# Mutations in a minibinder against an HTH marR-type domain-containing protein

The target was an HTH marR-type domain-containing protein.

Target sequence: MDGPRDRNVFGAFALMISEDIVRASSSRAPEEGPAASALALIAHKPGLSVRMLAIGVGLSHAAAVRLADRLTTQGLIESRATSTDGRVRSLYLTSAGQEASAAVLAARDEVIAEGLSILNKGEMKFLADIAERVLRARLENLEHSYRICRLCCYEGCTDCPIDAELHERGLDRA

Starting binder: SSEAEERYERDVALGAALGRALLRENSVRQAFVLFHDWSMRNPDYSEEAHLHINRGFRLGLRQ

Folding the sequences together gives this model.
């Protein structure tokens, strides 16, 4: 059984890294809070509904509507009614939104690379392998995956363990 | 229903073909941008279909 020291060390590490990621992502976003994640999610999942946006960024539906409206007013996203259900609005990035999301993701990736630069390649791989085991074990469903992956860079998505776990468990069919 | 399963498989297959084709000639970053553009130009697909096509696209990027 692990001891309290090891849990303290991990907790401090997780808080430091998480705060670094949030700060770096927000510095390139149009506003603080979930806007960075919203742009990144729409970039990865064009046609995303406001409902799924809310789930992915951890907002109520009403707050997600207001966020989407602000991003639309800023010229970063647009919504379209689908031809099959005119009540559902699908979200897409504009050209400016593509640039903003790219800047967010680049800042996020850079702060992780810099923050872990003391690790050699083997240590980084070991850390990633441990993190992967925990992520796959803790994954609940498709909707949860939007929350986990809300700030992932494109290059890391070609061999994504979350996509693999969803597929393996048949969760990607819902 | 078997109709829903057939739609799912068709949508995933479409997405996977797009992902493989786009990655063959583009960086991963550009493949995502081009897939995004494709999605915008094909709004007649339902929200469910978009979700399944996006799933397929991501699978098509895997080696």
């Amino acid at each position: 059984m692990d001891g309290p020291r090891d849990r303290n060390v991990f907790g401090a590490f997780a808080l430091m890294i998480s705060e670094d990621i949030v700060r770096a992502s927000s510095s390139r976003a149009p506003e603080e809070g979930p806007a960075a994640s919203a742009l990144a999610l729409i970039a990865h999942k064009p046609g995303l509904s406001v409902r799924m946006l809310a789930i992915g960024v951890g907002l109520s539906h009403a707050a997600a509507v207001r966020l989407a409206d602000r991003l639309t007013t800023q010229g970063l996203i647009e919504s379209r009614a689908t031809s099959t259900d005119g009540r559902v609005r699908s979200l897409y990035l504009t050209s400016a939104g593509q640039e903003a999301s790219a800047a967010v993701l680049a800042a996020r990736d850079e702060v992780i690379a810099e923050g872990l630069s003391i690790l050699n390649k083997g240590e980084m791989k070991f850390l990633a392998d441990i993190a992967e085991r925990v992520l796959r074990a803790r994954l609940e469903n498709l909707e949860h995956s939007y929350r986990i992956c809300r700030l992932c860079c494109y290059e890391g998505c070609t061999d994504c363990p979350i996509d693999a776990e969803l597929h393996e468990r048949g969760l990607d069919r819902a | 229903s078997s109709e829903a399963e057939e739609r799912y498989e068709r949508d995933v297959a479409l997405g996977a073909a797009l992902g493989r084709a786009l990655l063959r000639e583009n960086s991963v970053r550009q493949a995502f941008v081009l897939f995004h553009d494709w999605s915008m130009r094909n709004p007649d697909y339902s929200e469910e279909a978009h979700l399944h096509i996006n799933r397929g696209f991501r699978l098509g990027l895997r080696q």

Every structure and binding effect described here was computed, and none was measured.

## F32D + E47F

We begin with two binder helices. Phe32, on helix 2, rested against the target's His44, Tyr154 and Cys157, while Glu47, on helix 3, hydrogen-bonded to target Ser49 and touched Val88. Scored against the target, F32D + E47F showed a large predicted loss in affinity. No reliable binding mode emerged, so we cannot divide the blame.

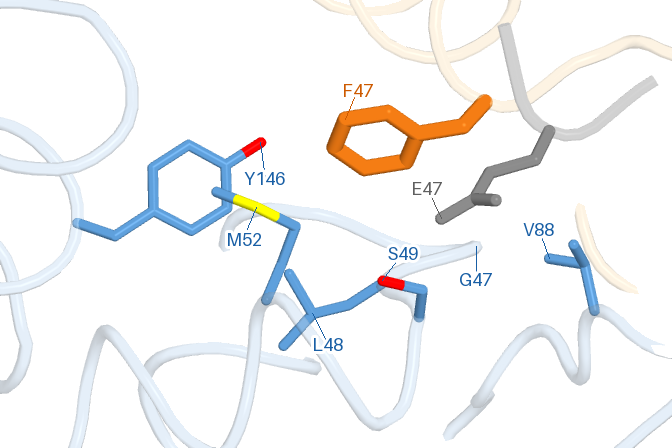
E47F near target Ser49, Met52 and Val88, with the old side chain gray, the new one orange and target residues blue. These views use one predicted model apiece and draw its polar contacts as dashes; some don't hold up in repeat predictions, and the text doesn't count them.

## H50W + N54D

Binder His50 grazed the target's Pro46, Gly47 and Tyr92. Binder Asn54 touched target Lys45 and hydrogen-bonded to the His44 backbone. Against the parent sequence, this pair was predicted to make a far poorer binder, with no dependable placement. Tryptophan's bulk, the new charge or both could have been responsible.

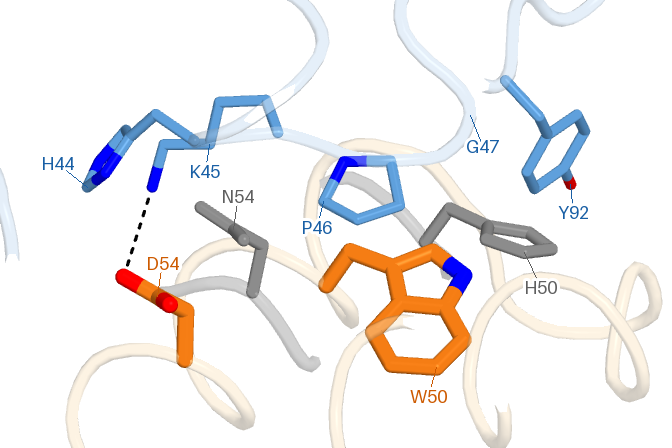
H50W + N54D beside target His44, Lys45, Pro46 and Tyr92.

## D44L + R58L

Asp44, in the binder's loop, hydrogen-bonded to target Ser83. Binder Arg58 made a salt bridge with target Asp163 and touched Cys157, but also lay near the positive Lys45. With leucine at both positions, the complex was likely far looser, and its geometry was uncertain. Leucine could supply neither polar interaction, which may explain the loss.

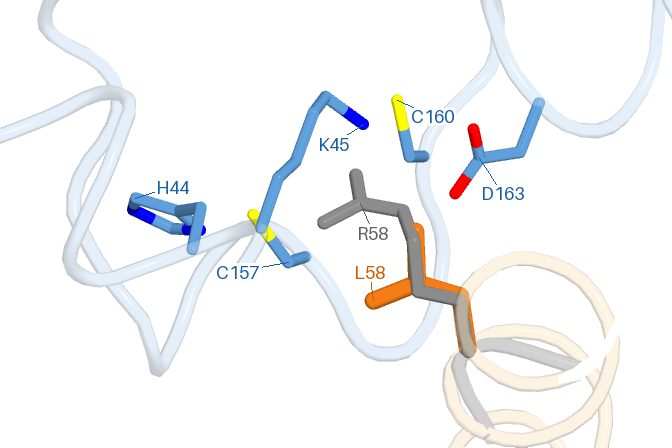
R58L among target Lys45, Cys157 and Asp163.

## R55N + L61S

On helix 3, Arg55 paired with the target's Asp163 and Asp172, and Leu61 leaned on target Thr158. In silico, R55N + L61S lowered affinity sharply and left no trustworthy arrangement. The smaller, uncharged replacements presumably gave up both charge pairing and hydrophobic contact.

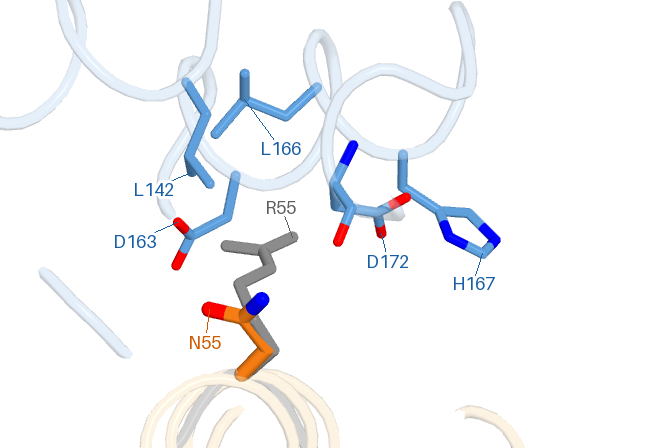
R55N with target Asp163, His167 and Asp172.

## N54D

Here binder Asn54, which met target Lys45 and the His44 backbone, was changed alone. The mutation was predicted to be roughly binding-neutral. Asp54 formed a salt bridge with Lys45, and binder Arg58 took up a hydrogen bond to the His44 backbone, plausibly an even trade. That implicated H50W, alone or in combination, in the earlier loss. We still had the starting binder as the parent sequence.

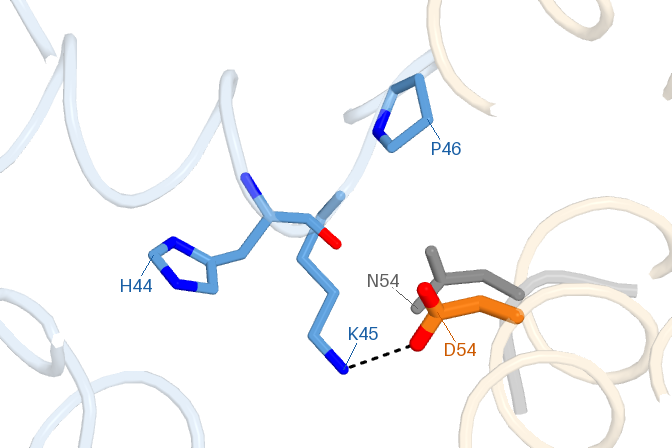
N54D beside target His44, Lys45 and Pro46.

## S46T + E47H

Binder Ser46 only brushed target Thr84, whereas its neighbor Glu47 held the hydrogen bond to target Ser49. This design was expected to associate far less readily than the parent sequence, and it could not be placed with confidence. Both designs replacing Glu47 had now suffered, suggesting that its carboxylate mattered, though neither changed it alone.

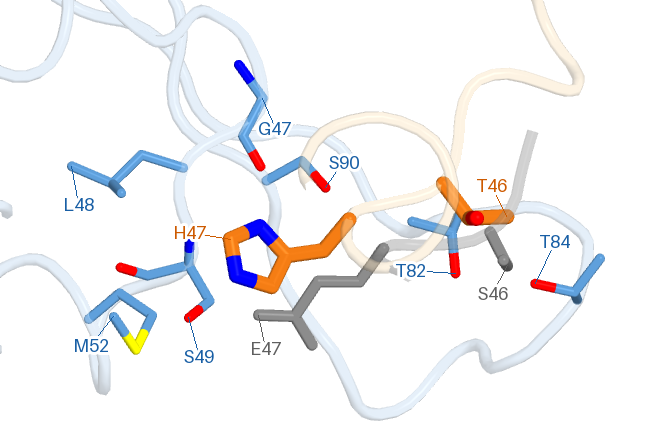
S46T + E47H near target Ser49, Thr82 and Thr84.

## F32I

This mutation kept binder position 32 hydrophobic but removed the ring lying against target His44, Tyr154 and Cys157. The computed result was a large loss in affinity, without a credible bound structure. Hydrophobicity alone was apparently insufficient: a short, branched isoleucine probably could not cover the surface that a flat ring did.

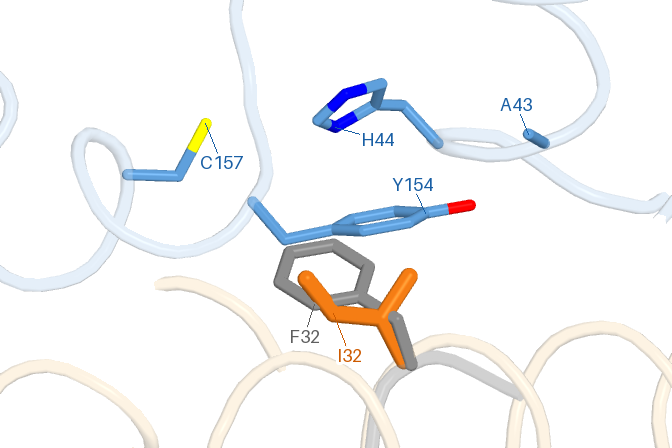
F32I among target His44, Tyr154 and Cys157.

## H52D + N54D

Binder His52 made glancing contact with target Arg173 and Ala174, and binder Asn54 sat against target Lys45. Aspartate at both positions was predicted to leave a much poorer binder, with no settled binding mode. Since N54D alone was tolerated, H52D or the combined charge was the likely cause, perhaps through repulsion from target Asp172.

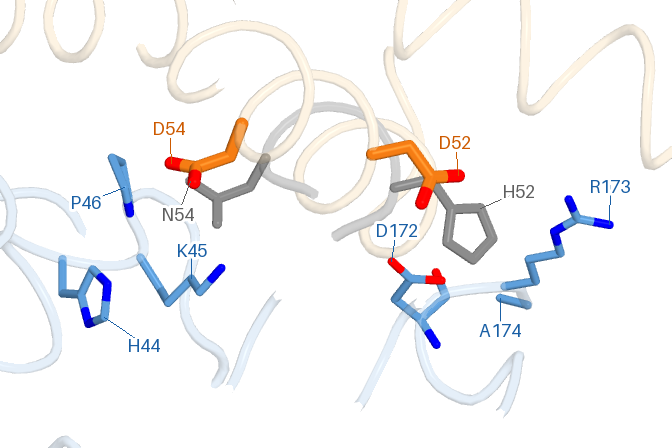
H52D + N54D with target Lys45, Asp172 and Arg173.

## R29I

Arg29, on binder helix 2, lay against target Tyr154. The complex bearing R29I was likely about as tight as before, and the mutation was not kept. Isoleucine retained that contact and reached target Glu155, while binder Arg55 lost its salt bridge to target Asp163 and hydrogen-bonded to His167. Position 29 seemed to need packing more than charge.

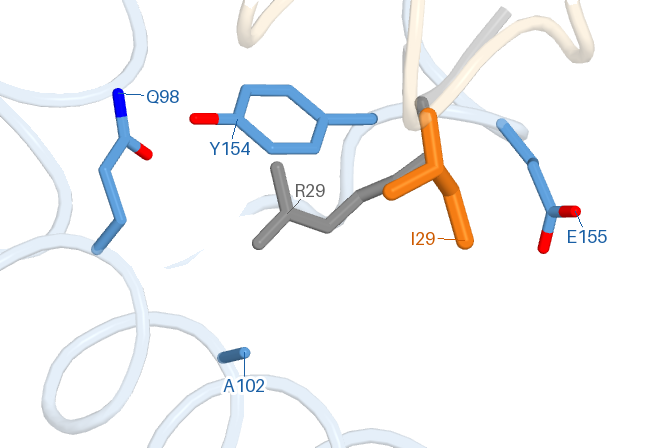
R29I beside target Tyr154 and Glu155.

## F35V + H36W

Binder Phe35 and His36 both touched target Pro46. His36 also met the target's Ala43, Tyr92 and Leu93, hydrogen-bonding to the Leu93 backbone. In silico, the pair lowered affinity. Val35 made no lasting contact, Trp36 bonded to the Pro46 backbone instead, and the binder shifted. Lost packing, added bulk or both may have displaced it.

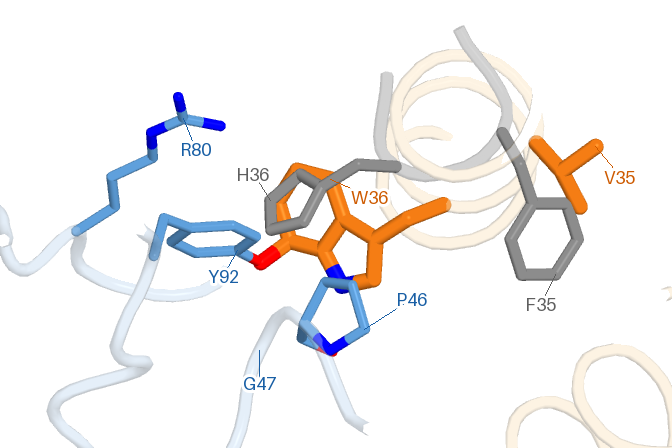
F35V + H36W near target Pro46, Gly47 and Tyr92.

## H36M + D44L

This design replaced two hydrogen-bonding binder residues: His36, partnered with the target's Leu93 backbone, and Asp44, partnered with target Ser83. It was modelled as about binding-neutral and was not carried forward. Leu44 only skimmed target Thr82, but Met36 extended its packing to target Ile42 and Gln98, possibly offsetting the lost bonds. Tolerance of D44L here pointed toward R58L as the earlier problem.

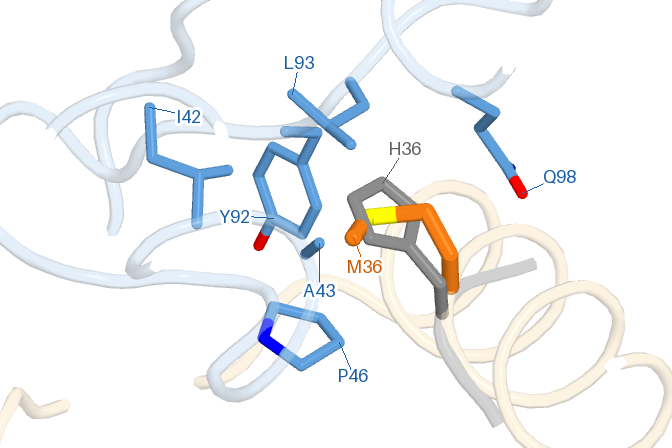
H36M among target Ile42, Pro46, Leu93 and Gln98.

## H36N

Binder His36, lodged among target Ala43, Pro46, Tyr92 and Leu93, now became asparagine. The design was predicted to associate more readily, and it became the parent sequence. Asn36 kept the Leu93 backbone bond, while binder Ser39 gained contact with target Tyr92, and binder Met40 with target Glu78. A smaller polar side chain may have let helix 2 settle more snugly.

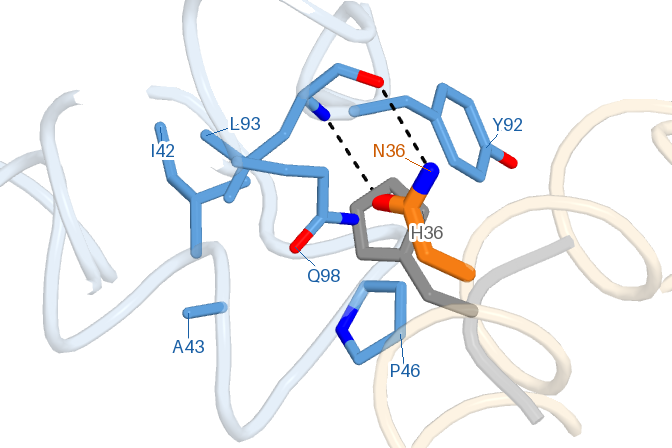
H36N with target Pro46, Tyr92 and Leu93.

## Y45R + R62M

Binder Tyr45 scarcely reached target Thr82. In the new parent sequence, Arg62 hydrogen-bonded to the target's Thr158 backbone and formed a salt bridge with Asp159. The pair gave a predicted gain in affinity, and both mutations were kept. Arg45 stayed peripheral, while Met62 nestled against target Thr158, Asp163 and Ala164. That packing may have helped, but neither mutation was tested alone.

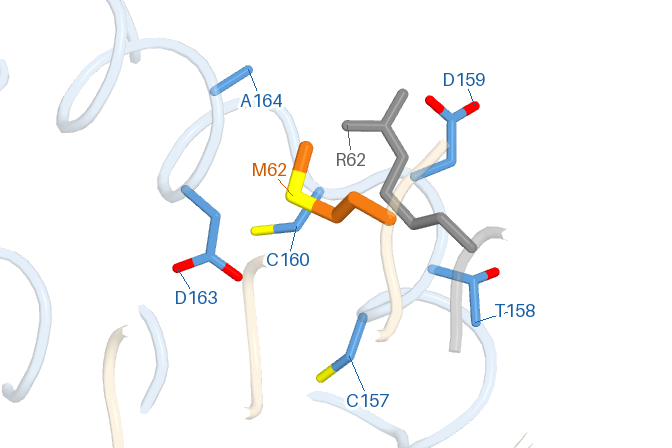
R62M near target Thr158, Asp159, Asp163 and Ala164.

## P43S + H52M

Pro43, in the binder's loop, lightly touched target Thr82 and Tyr92, and binder His52 now hydrogen-bonded to the target's Ala174 backbone. Together the mutations were predicted to make a better binder, and both joined the parent sequence. Ser43 settled against target Arg80 and Tyr92, and binder Met52 against target Arg173. A more flexible loop and methionine's nonpolar surface could each have contributed.

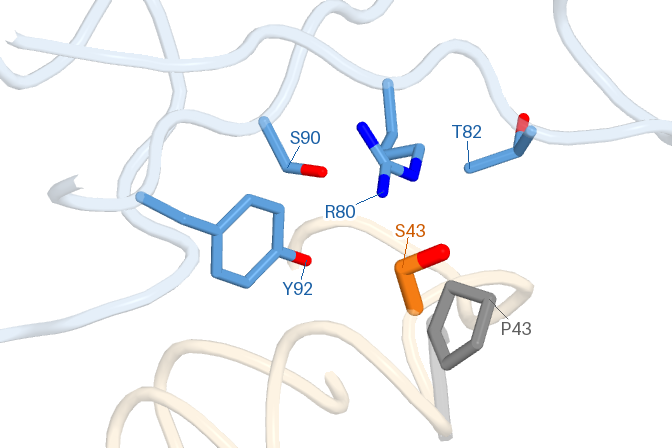
P43S beside target Arg80, Thr82 and Tyr92.

## M52A + R55S

Binder Met52 touched target Arg173, while binder Arg55 bridged to target Asp163 and Asp172 and lay against Leu142 and Leu166. With both shortened, the complex was likely about as tight, so the parent sequence stood. Ala52 lost contact, but Ser55 and binder Tyr8 gained hydrogen bonds to Asp172. These may have compensated for the missing salt bridges.

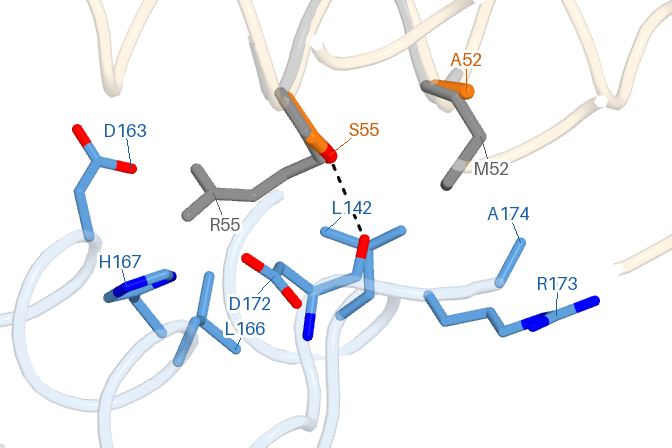
M52A + R55S with target Asp163, Asp172 and Arg173.

## E5V + N36M

Glu5, on binder helix 1, just grazed target Arg173, and binder Asn36 held the bond to the target's Leu93 backbone. In silico, this pair greatly lowered affinity. Val5 had no stable partner, Met36 touched target Ala43 and Gln98 without that bond, and binder Phe32 lost target His44 and Cys157. Helix 2 appeared less well seated.

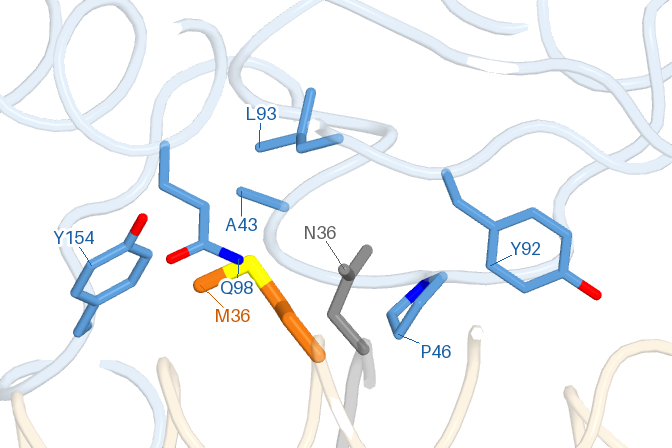
N36M near target Ala43, Leu93, Gln98 and Tyr154.

## N36M

Binder Asn36, against target Pro46 and Leu93, was then replaced on its own. This was predicted to hinder binding severely, so the loss did not require E5V. The backbone bond disappeared again, and binder Val28 and Arg29 lost target Tyr154. Methionine had been tolerated earlier, but it packed more broadly there and was compared with histidine. Its effect probably depended on the surrounding sequence.

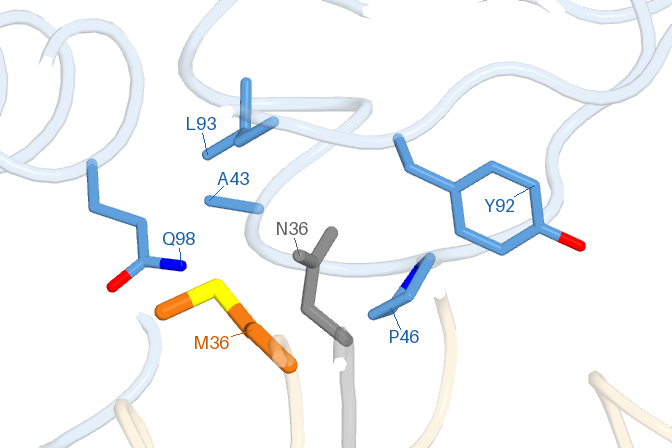
N36M among target Ala43, Pro46, Leu93 and Gln98.

## R55K + L61Q

Binder Arg55 engaged target Asp163 and Asp172, and binder Leu61 covered target Thr158. This design was expected to associate far less readily, and no convincing complex emerged despite the conserved charge. Because serine had been tolerated at position 55, suspicion fell on making Leu61 polar, as in R55N + L61S, though no design isolated that change.

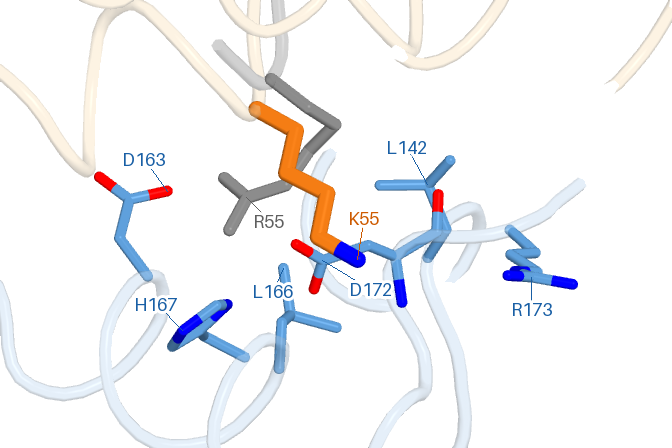
R55K with target Asp163, Leu166 and Asp172.

## E47K + E48D

Binder Glu47 hydrogen-bonded to target Ser49 and by now also paired with Arg51, whereas binder Glu48 had no regular target partner. The pair brought a large predicted loss in affinity. Neither new residue held a contact, and binder Leu51 lost target Met52. Charge reversal beside target Arg51 was the likeliest cause, although aspartate might also have destabilized helix 3.

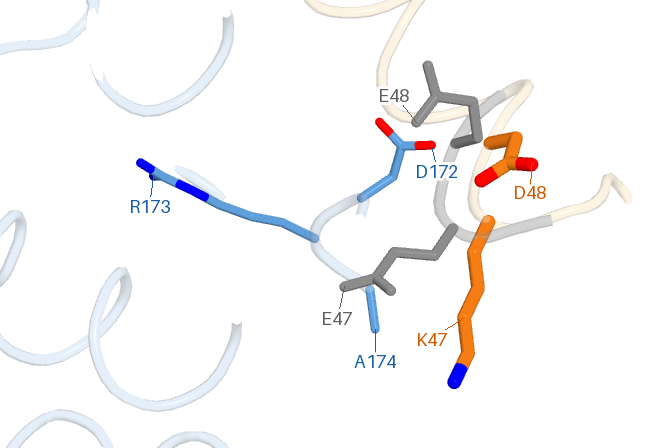
E47K + E48D, with target Asp172, Arg173 and Ala174 drawn.

## What the predictions favored

The best design carried H36N + P43S + Y45R + H52M + R62M and was predicted to bind far better than the starting binder.

Final binder: SSEAEERYERDVALGAALGRALLRENSVRQAFVLFNDWSMRNSDRSEEAHLMINRGFRLGLMQ

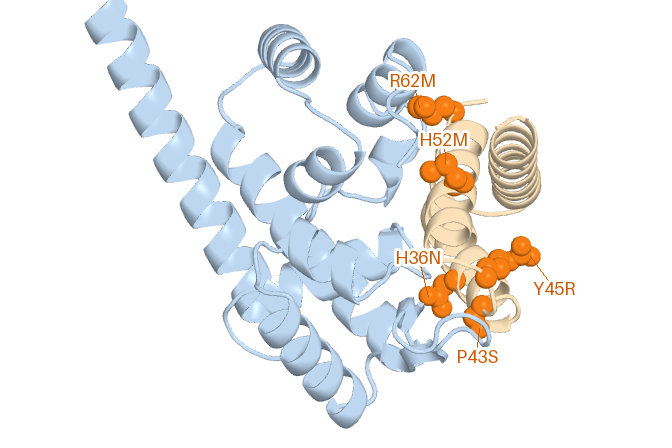
The whole final complex, with the target pale blue, the binder pale orange and side chains that differ from the start as orange spheres.

So what did this target want? On binder helix 2, the predictions favored an aromatic Phe32 against target His44, Tyr154 and Cys157, and a compact, polar Asn36 bonded to the target's Leu93 backbone. Single mutations supported both preferences.

The other preferences came from paired mutations and were less certain. On helix 3, the predictions favored an acidic Glu47 facing target Ser49 and Arg51, a basic Arg58 facing target Asp163, and nonpolar Leu61 and Met62 around target Thr158. Binder Ser43, Arg45 and Met52 also arrived in favorable pairs. Binder positions 29, 44, 54 and 55 each tolerated a substitution in at least one setting.

The changes to avoid, by these predictions, were removing the ring at binder position 32, replacing Asn36 with methionine, losing the charge at 47 or 58, and making 61 polar. Tryptophan at 36 or 50 and aspartate at 52 were also suspect.